Researcher: One helical arginine on the target meets three binder side chains at once. The target is the N-terminal MTTase domain of Bifidobacterium longum tRNA-2-methylthio-N(6)-dimethylallyladenosine synthase, and the binder is a nanobody, numbered sequentially along its chain.

Target: GVFHIHTLGCQMNVHDSERIAGVLEANGYVPATEDQINDNDLDLLVLNTCAVRENAAERMYGTIGRFNRVKLVRPNLQIAVGGCMAQLDRKKIADTAPWVSAVFGTKNIEDLPKLLDQNRA

Starting nanobody: QVQLVESGGGVVQAGGSLRLSCAASGSTSFKYIMAWYRQAPGNVRRLVAAIESGTGVANYEDSVRGRFTISRDNAENTVSLQMNSLKPEDTAIYYCNVARFYAKTGDFYESWGQGTQVTVSS

Here is the predicted structure of the unmutated complex.
């Protein structure tokens, strides 16, 4: 599938974003072209969260909540939430945001393709 | 910046129908989600129905499914909500909403109309 990775709340997680992209590419995903990003023609959107800034949790949950309406009209779009804040709040995210297709932490980036496959359908 | 103007609200007897319209003006060169929300007195604003521009894919809150139909007129740049089999509990201010997710930046843009009152009497 076609993917895009966006870092929420800070730009400091470039290394983790590169790891995520590498894992996805190794599993048959391809990065979105600029036209695909501009048209939101994605199969997977990865939100890479940051725990460093004040109100990071509030910002993360606010952004995740807004995606509920996107999933209503794009049910095939998978949304994955990862990064430092997802590592801390994994269960709470899964419990409060069922429209999120996968929640993964900094310690299990390699599990992302498996988590996405479990939620396909 | 998209400006939204709702119309079509009013008073109707239970079991009746109304058609709400929302005209969008401004830049609409990208895919976006148009939606209707409603707010009854003393309650939070709740999603009623949404439709994505371009694809025409629509979805509904369970309490209105089968009774309400959201549609978009691409030529007029309007979204409509056909409300059939109206019940007193449908009484609310109905708000038009437009939203766009920008995958490149992660930003979420939205704009709201001023609302139109729908009152369903027994």
């Amino acid at each position: 599938g076609v993917f895009h990775i966006h870092t929420l709340g800070c730009q400091m997680n470039v290394h983790d974003s590169e790891r995520i992209a590498g894992v996805l590419e190794a599993n048959g995903y391809v990065p979105a072209t600029e036209d695909q990003i501009n048209d939101n023609d994605l199969d997977l959107l990865v939100l890479n969260t940051c725990a460093v800034r004040e109100n990071a949790a509030e910002r993360m949950y606010g952004t995740i909540g807004r995606f509920n309406r996107v999933k209503l009209v794009r049910p095939n779009l998978q949304i994955a939430v990862g990064g430092c804040m997802a590592q801390l709040d994994r269960k709470k995210i899964a419990d409060t945001a069922p429209w999120v297709s996968a929640v993964f932490g900094t310690k299990n980036i390699e599990d992302l393709p498996k988590l996405l496959d479990q939620n396909r359908a | 910046q998209v400006q939204l103007v709702e119309s079509g609200g009013g008073v109707v007897q239970a079991g009746g129908s109304l058609r709400l319209s929302c005209a969008a003006s401004g830049s609409t060169s990208f895919k976006y989600i148009m939606a209707w929300y409603r707010q009854a007195p003393g309650n939070v604003r709740r999603l009623v129905a949404a439709i994505e521009s371009g694809t025409g894919v629509a979805n509904y809150e369970d309490s209105v499914r089968g009774r309400f139909t959201i549609s978009r007129d691409n030529a007029e740049n309007t979204v409509s909500l056909q409300m059939n089999s109206l019940k007193p509990e449908d009484t609310a201010i109905y708000y038009c909403n437009v939203a766009r997710f920008y995958a490149k930046t992660g930003d979420f843009y939205e704009s709201w109309g001023q609302g139109t009152q729908v009152t369903v009497s027994s």

Modeller: That is target Arg69, which hydrogen-bonds to binder Tyr37 and Asn97 and forms a salt bridge with Glu110. All structures and outcomes here are computed predictions, not measurements. Each trial makes one swap in the parent sequence, the best nanobody so far.

Researcher: What does Thr105Asp do in CDR3?

Modeller: The modelled interface improves, and the swap is kept. Threonine grazes target His6, while aspartate has no steady partner. The benefit may be indirect: binder Gly106 gains a backbone hydrogen bond to His6, and Asp107 a salt bridge with target Arg66.

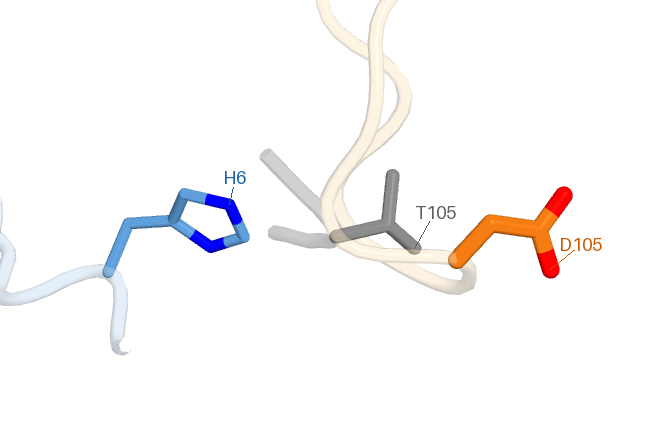
Thr105Asp beside target His6, with the old side chain gray, the new one orange and target residues blue. Each close-up shows one of several predicted models, with close polar atoms joined by dashes; the discussion ignores those that don't recur across predictions.

Researcher: And Glu52Asp, in CDR2?

Modeller: Predicted binding is essentially unchanged, so Glu52 stays. Both acids lie against target Val73 and pair with Arg74, suggesting that either length serves.

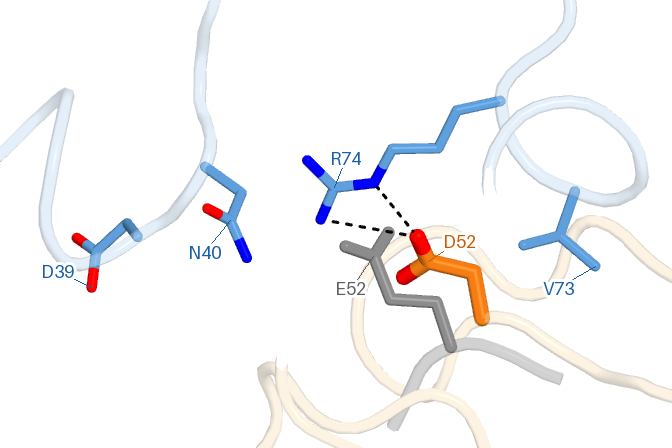
Glu52Asp with target Val73 and Arg74.

Researcher: How does Phe101Trp fare in CDR3?

Modeller: Expected affinity holds level, and phenylalanine remains. The larger ring keeps target Phe67 and trades His6 and Ile37 for Asn40, Val70 and Leu77. New backbone hydrogen bonds form, perhaps offset by losing those links from binder Gly106 and Asp107.

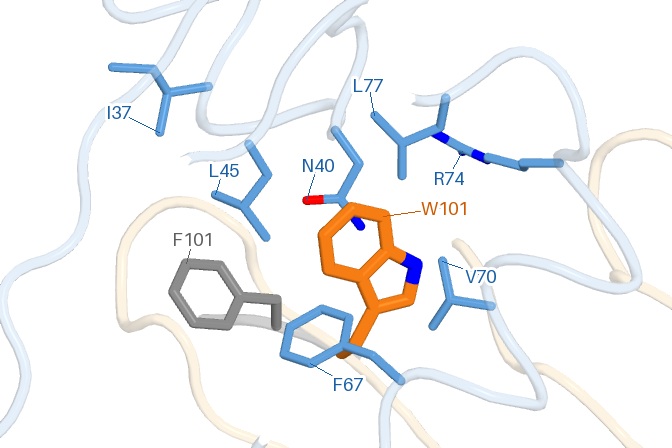
Phe101Trp among target Asn40, Phe67, Val70 and Leu77.

Researcher: What about Ala99Phe, in the same loop?

Modeller: It is predicted to boost binding and joins the parent sequence. Alanine touches only target Arg69, whereas phenylalanine also reaches Arg66, and the pose shifts. A broad ring plausibly suits the long stems and flat tips of these arginines.

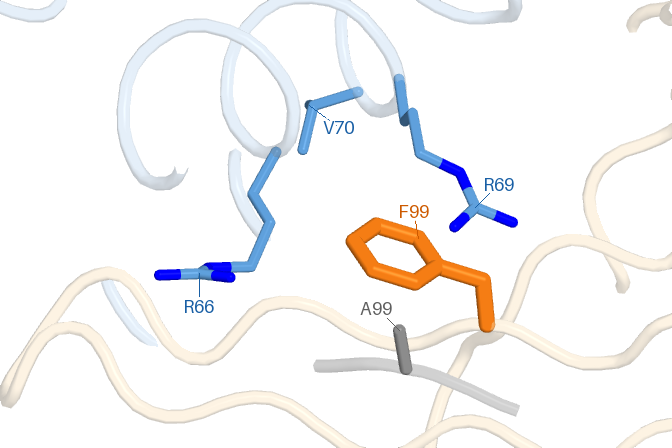
Ala99Phe with target Arg66 and Arg69.

Researcher: What comes of Ile33Val in CDR1?

Modeller: The modelled interface deteriorates. Both side chains rest against target Val73, so the contacts offer no clear explanation, though valine has less nonpolar surface.

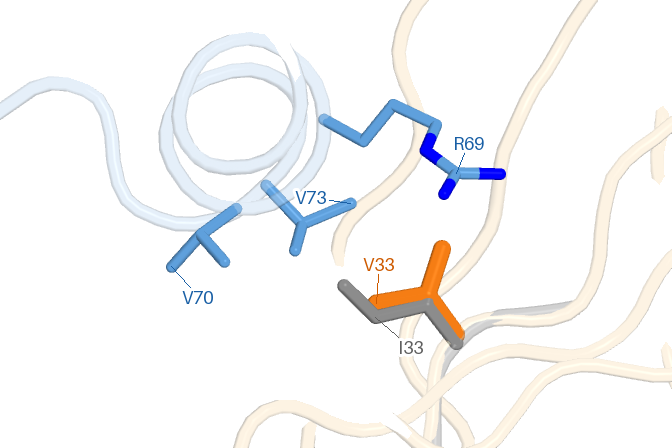
Ile33Val near target Val70 and Val73.

Researcher: And Asn97Val, at the base of CDR3?

Modeller: That is expected to reduce affinity. Valine's side chain cannot replace the hydrogen bond to target Arg69, and binder Tyr37 loses its bond to that arginine too.

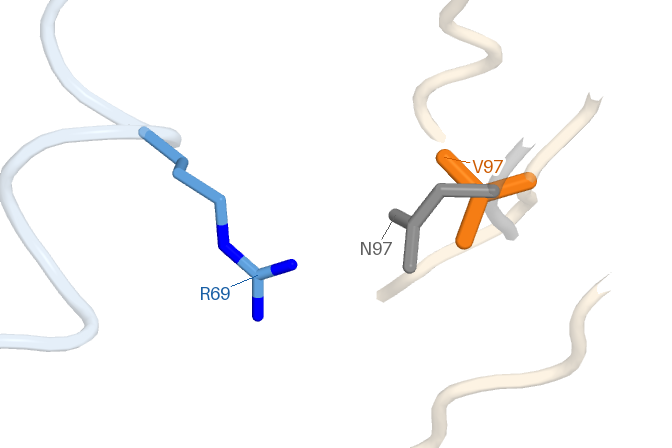
Asn97Val beside target Arg69.

Researcher: What happens with Phe101Leu?

Modeller: Predicted binding diminishes. Phenylalanine now lies against target Leu45, Phe67 and Val70, with a backbone hydrogen bond to Asn40. In a shifted pose, leucine meets only Ile37 and Phe67. As tryptophan is tolerated, this patch seems to prefer an aromatic ring.

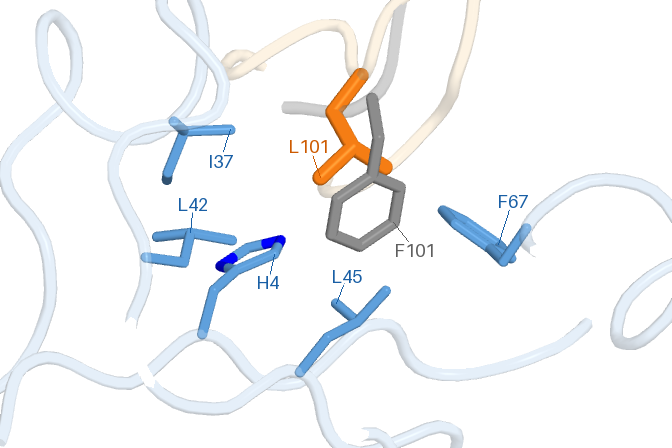
Phe101Leu near target Ile37, Leu45 and Phe67, with the old binder laid onto the new pose.

Researcher: How about its neighbour, with Arg100Gln?

Modeller: The swap is expected to reduce affinity. Arginine hydrogen-bonds to the backbone of target Asn38, while the shorter, neutral glutamine finds no lasting contact. New contacts elsewhere apparently fail to compensate.

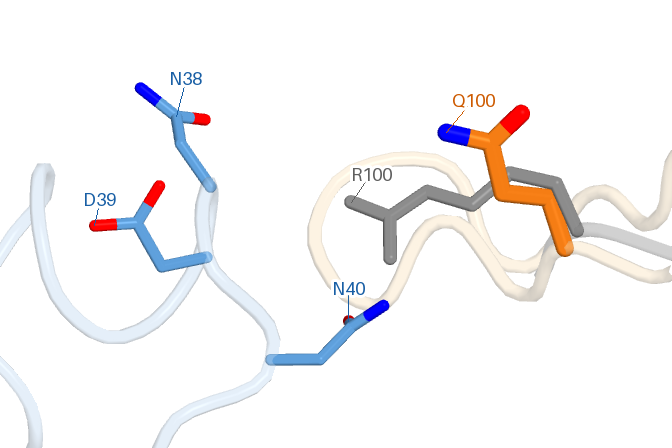
Arg100Gln with target Asn38, Asp39 and Asn40.

Researcher: What does Ala50Gly do in CDR2?

Modeller: The modelled interface deteriorates. Alanine only brushes target Leu72, and glycine brushes Leu72 and Val73, which explains little. Extra flexibility might matter, as might binder Phe101 losing its backbone bond to target Asn40.

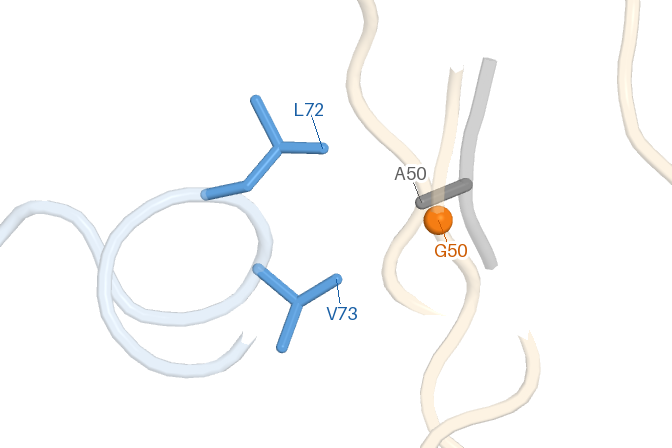
Ala50Gly beside target Leu72 and Val73.

Researcher: And Asn97Gly?

Modeller: It is predicted to diminish binding sharply. The hydrogen bond to target Arg69 disappears, and binder Phe99 leaves target Arg66. Valine shares both losses, suggesting that asparagine's amide helps organize this region.

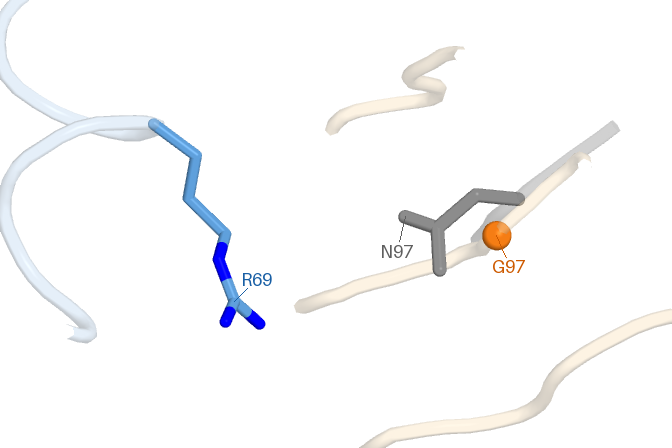
Asn97Gly beside target Arg69.

Researcher: What follows from Ile33Tyr?

Modeller: The modelled interface deteriorates badly. Tyrosine keeps target Val73 and adds packing and a hydrogen bond with Arg74. However, binder Tyr37 and Asn97 both lose their bonds to target Arg69, and binder Val57 leaves Val73. The bulk probably disrupts more than it adds.

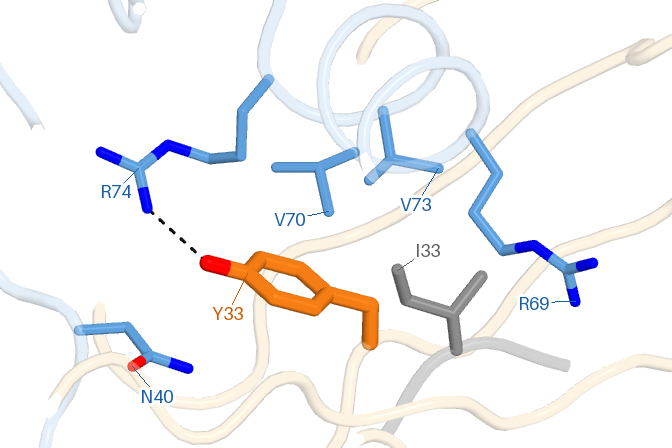
Ile33Tyr among target Arg69, Val73 and Arg74.

Researcher: How does Arg100Leu fare?

Modeller: It is expected to reduce affinity greatly. Like glutamine, leucine loses the bond to the target's Asn38 backbone, so arginine's reach and charge likely matter. The contacts do not show why leucine costs more.

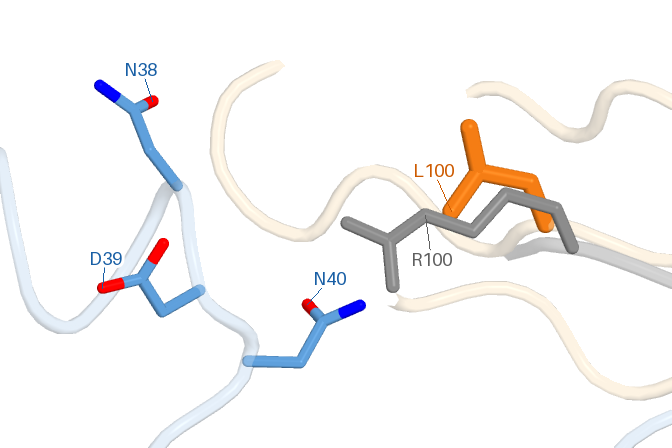
Arg100Leu with target Asn38, Asp39 and Asn40.

Researcher: What about Lys104Arg in CDR3?

Modeller: This swap is expected to enhance affinity and is carried forward. Arginine preserves lysine's salt bridge with target Glu34, adds packing against Ile37 and hydrogen-bonds to Asn38, while backbone bonds form with His4 and His6. Its branched tip can serve several partners, which may settle the loop.

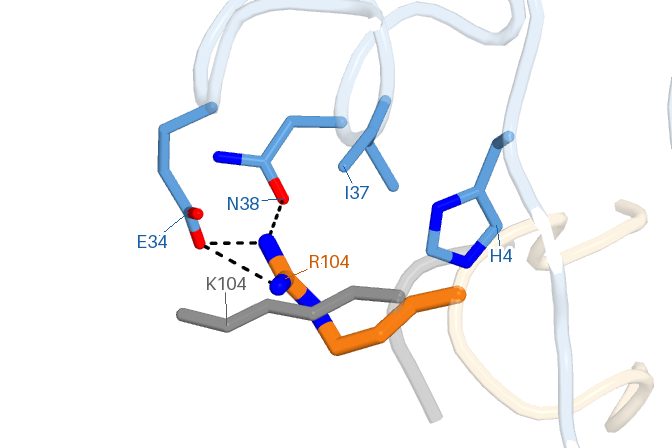
Lys104Arg among target His4, Glu34, Ile37 and Asn38.

Researcher: And Gly106Leu, further along?

Modeller: Predicted binding stays about the same, so glycine remains. Glycine only skims the surface, while leucine contacts the target's His6, Leu8, Leu47 and Thr63. Lost backbone bonds from binder Arg104 and Asp105 may cancel that gain.

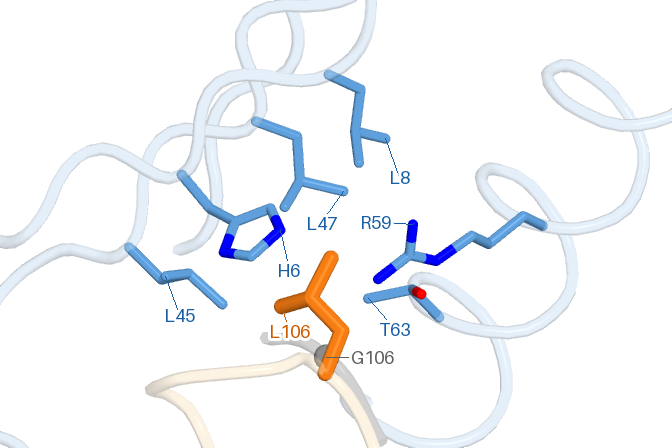
Gly106Leu among target His6, Leu8, Leu47 and Thr63.

Researcher: What does Phe108Asp do in CDR3?

Modeller: The modelled interface deteriorates severely. Packing against target Arg66 gives way to a salt bridge, but binder Arg104 loses its backbone bonds to target His4 and His6. The ring may support the loop in a way that charge pairing cannot.

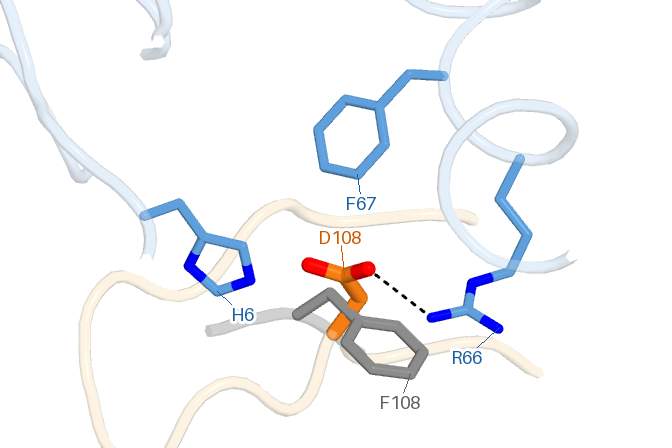
Phe108Asp near target His6, Arg66 and Phe67, with the old binder laid onto the new pose.

Researcher: How about Phe99Leu?

Modeller: It is predicted to diminish binding. Leucine retains target Arg69 but misses Arg66, and binder Phe101 comes away from target Thr63 and Arg66. Being nonpolar seems insufficient here.

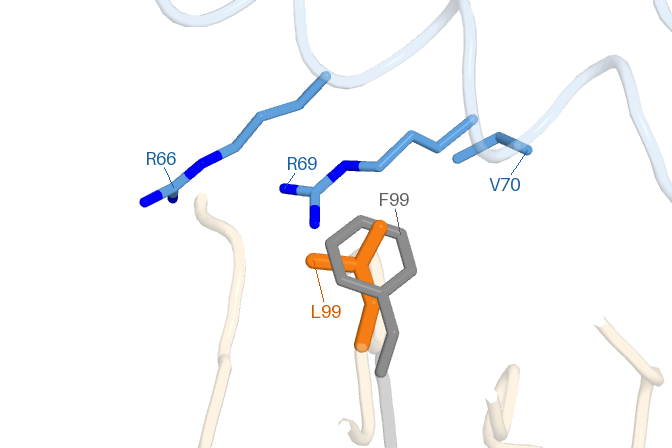
Phe99Leu with target Arg66 and Arg69.

Researcher: And Phe99Ala?

Modeller: Restoring alanine is expected to reduce affinity steeply. Again only the contact with target Arg69 survives, and binder Arg104 also loses its backbone bond to target His4. The order of phenylalanine, leucine, then alanine fits a need to span both arginines.

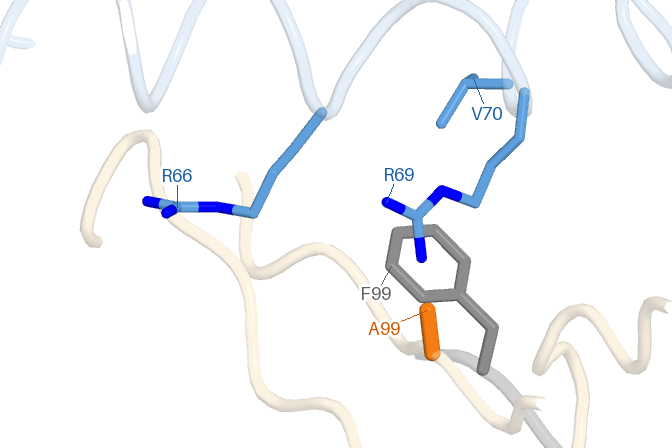
Phe99Ala with target Arg66 and Arg69.

Researcher: What happens with Tyr102Trp in CDR3?

Modeller: The modelled interface deteriorates. Either ring merely grazes target Asn40, so direct contacts leave this unexplained. Binder Phe101 loses target Thr63 and Arg66, hinting at an effect on loop shape.

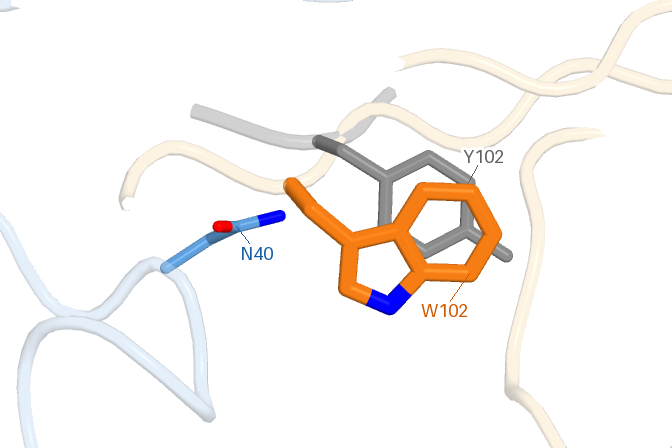
Tyr102Trp beside target Asn40.

Researcher: Which design is best overall?

Modeller: Thr105Asp/Ala99Phe/Lys104Arg. Its modelled interface improves greatly over the start, though confidence in that interface is moderate.

Final nanobody: QVQLVESGGGVVQAGGSLRLSCAASGSTSFKYIMAWYRQAPGNVRRLVAAIESGTGVANYEDSVRGRFTISRDNAENTVSLQMNSLKPEDTAIYYCNVFRFYARDGDFYESWGQGTQVTVSS

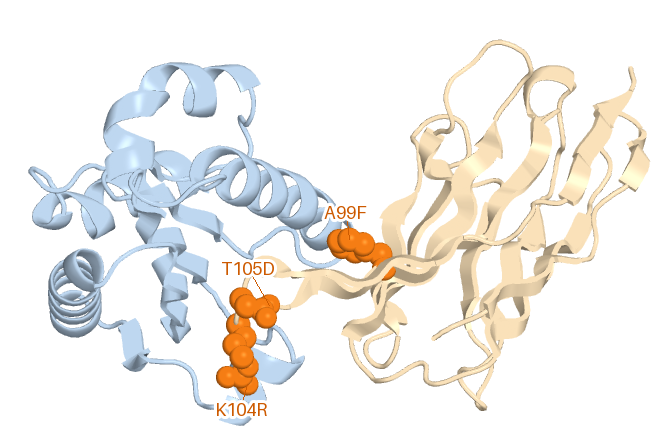
The final complex, with the target pale blue, the binder pale orange and the side chains changed by Thr105Asp/Ala99Phe/Lys104Arg as orange spheres.

Researcher: What does this target want from a binder?

Modeller: The predictions favor an aromatic CDR3: Phe99 across target Arg66 and Arg69, Phe108 against Arg66, and Phe101 on the patch of Leu45, Phe67 and Val70. They also favor polar partners for Arg69, supplied by binder Asn97, Tyr37 and Glu110. Arginines suit binder positions 100 and 104, facing target Asn38 and Glu34, and aspartate suits 105, where the loop makes backbone bonds to His6. Around target Val73 and Arg74, the preference is for isoleucine at binder position 33, with either acid at 52.

They disfavor removing the rings at binder positions 99, 101 or 108, giving up the hydrogen bonds at 97 or 100, resizing 33, or placing glycine at 50 or tryptophan at 102. A new salt bridge or hydrogen bond appears to be a poor trade when it unsettles the contacts around it.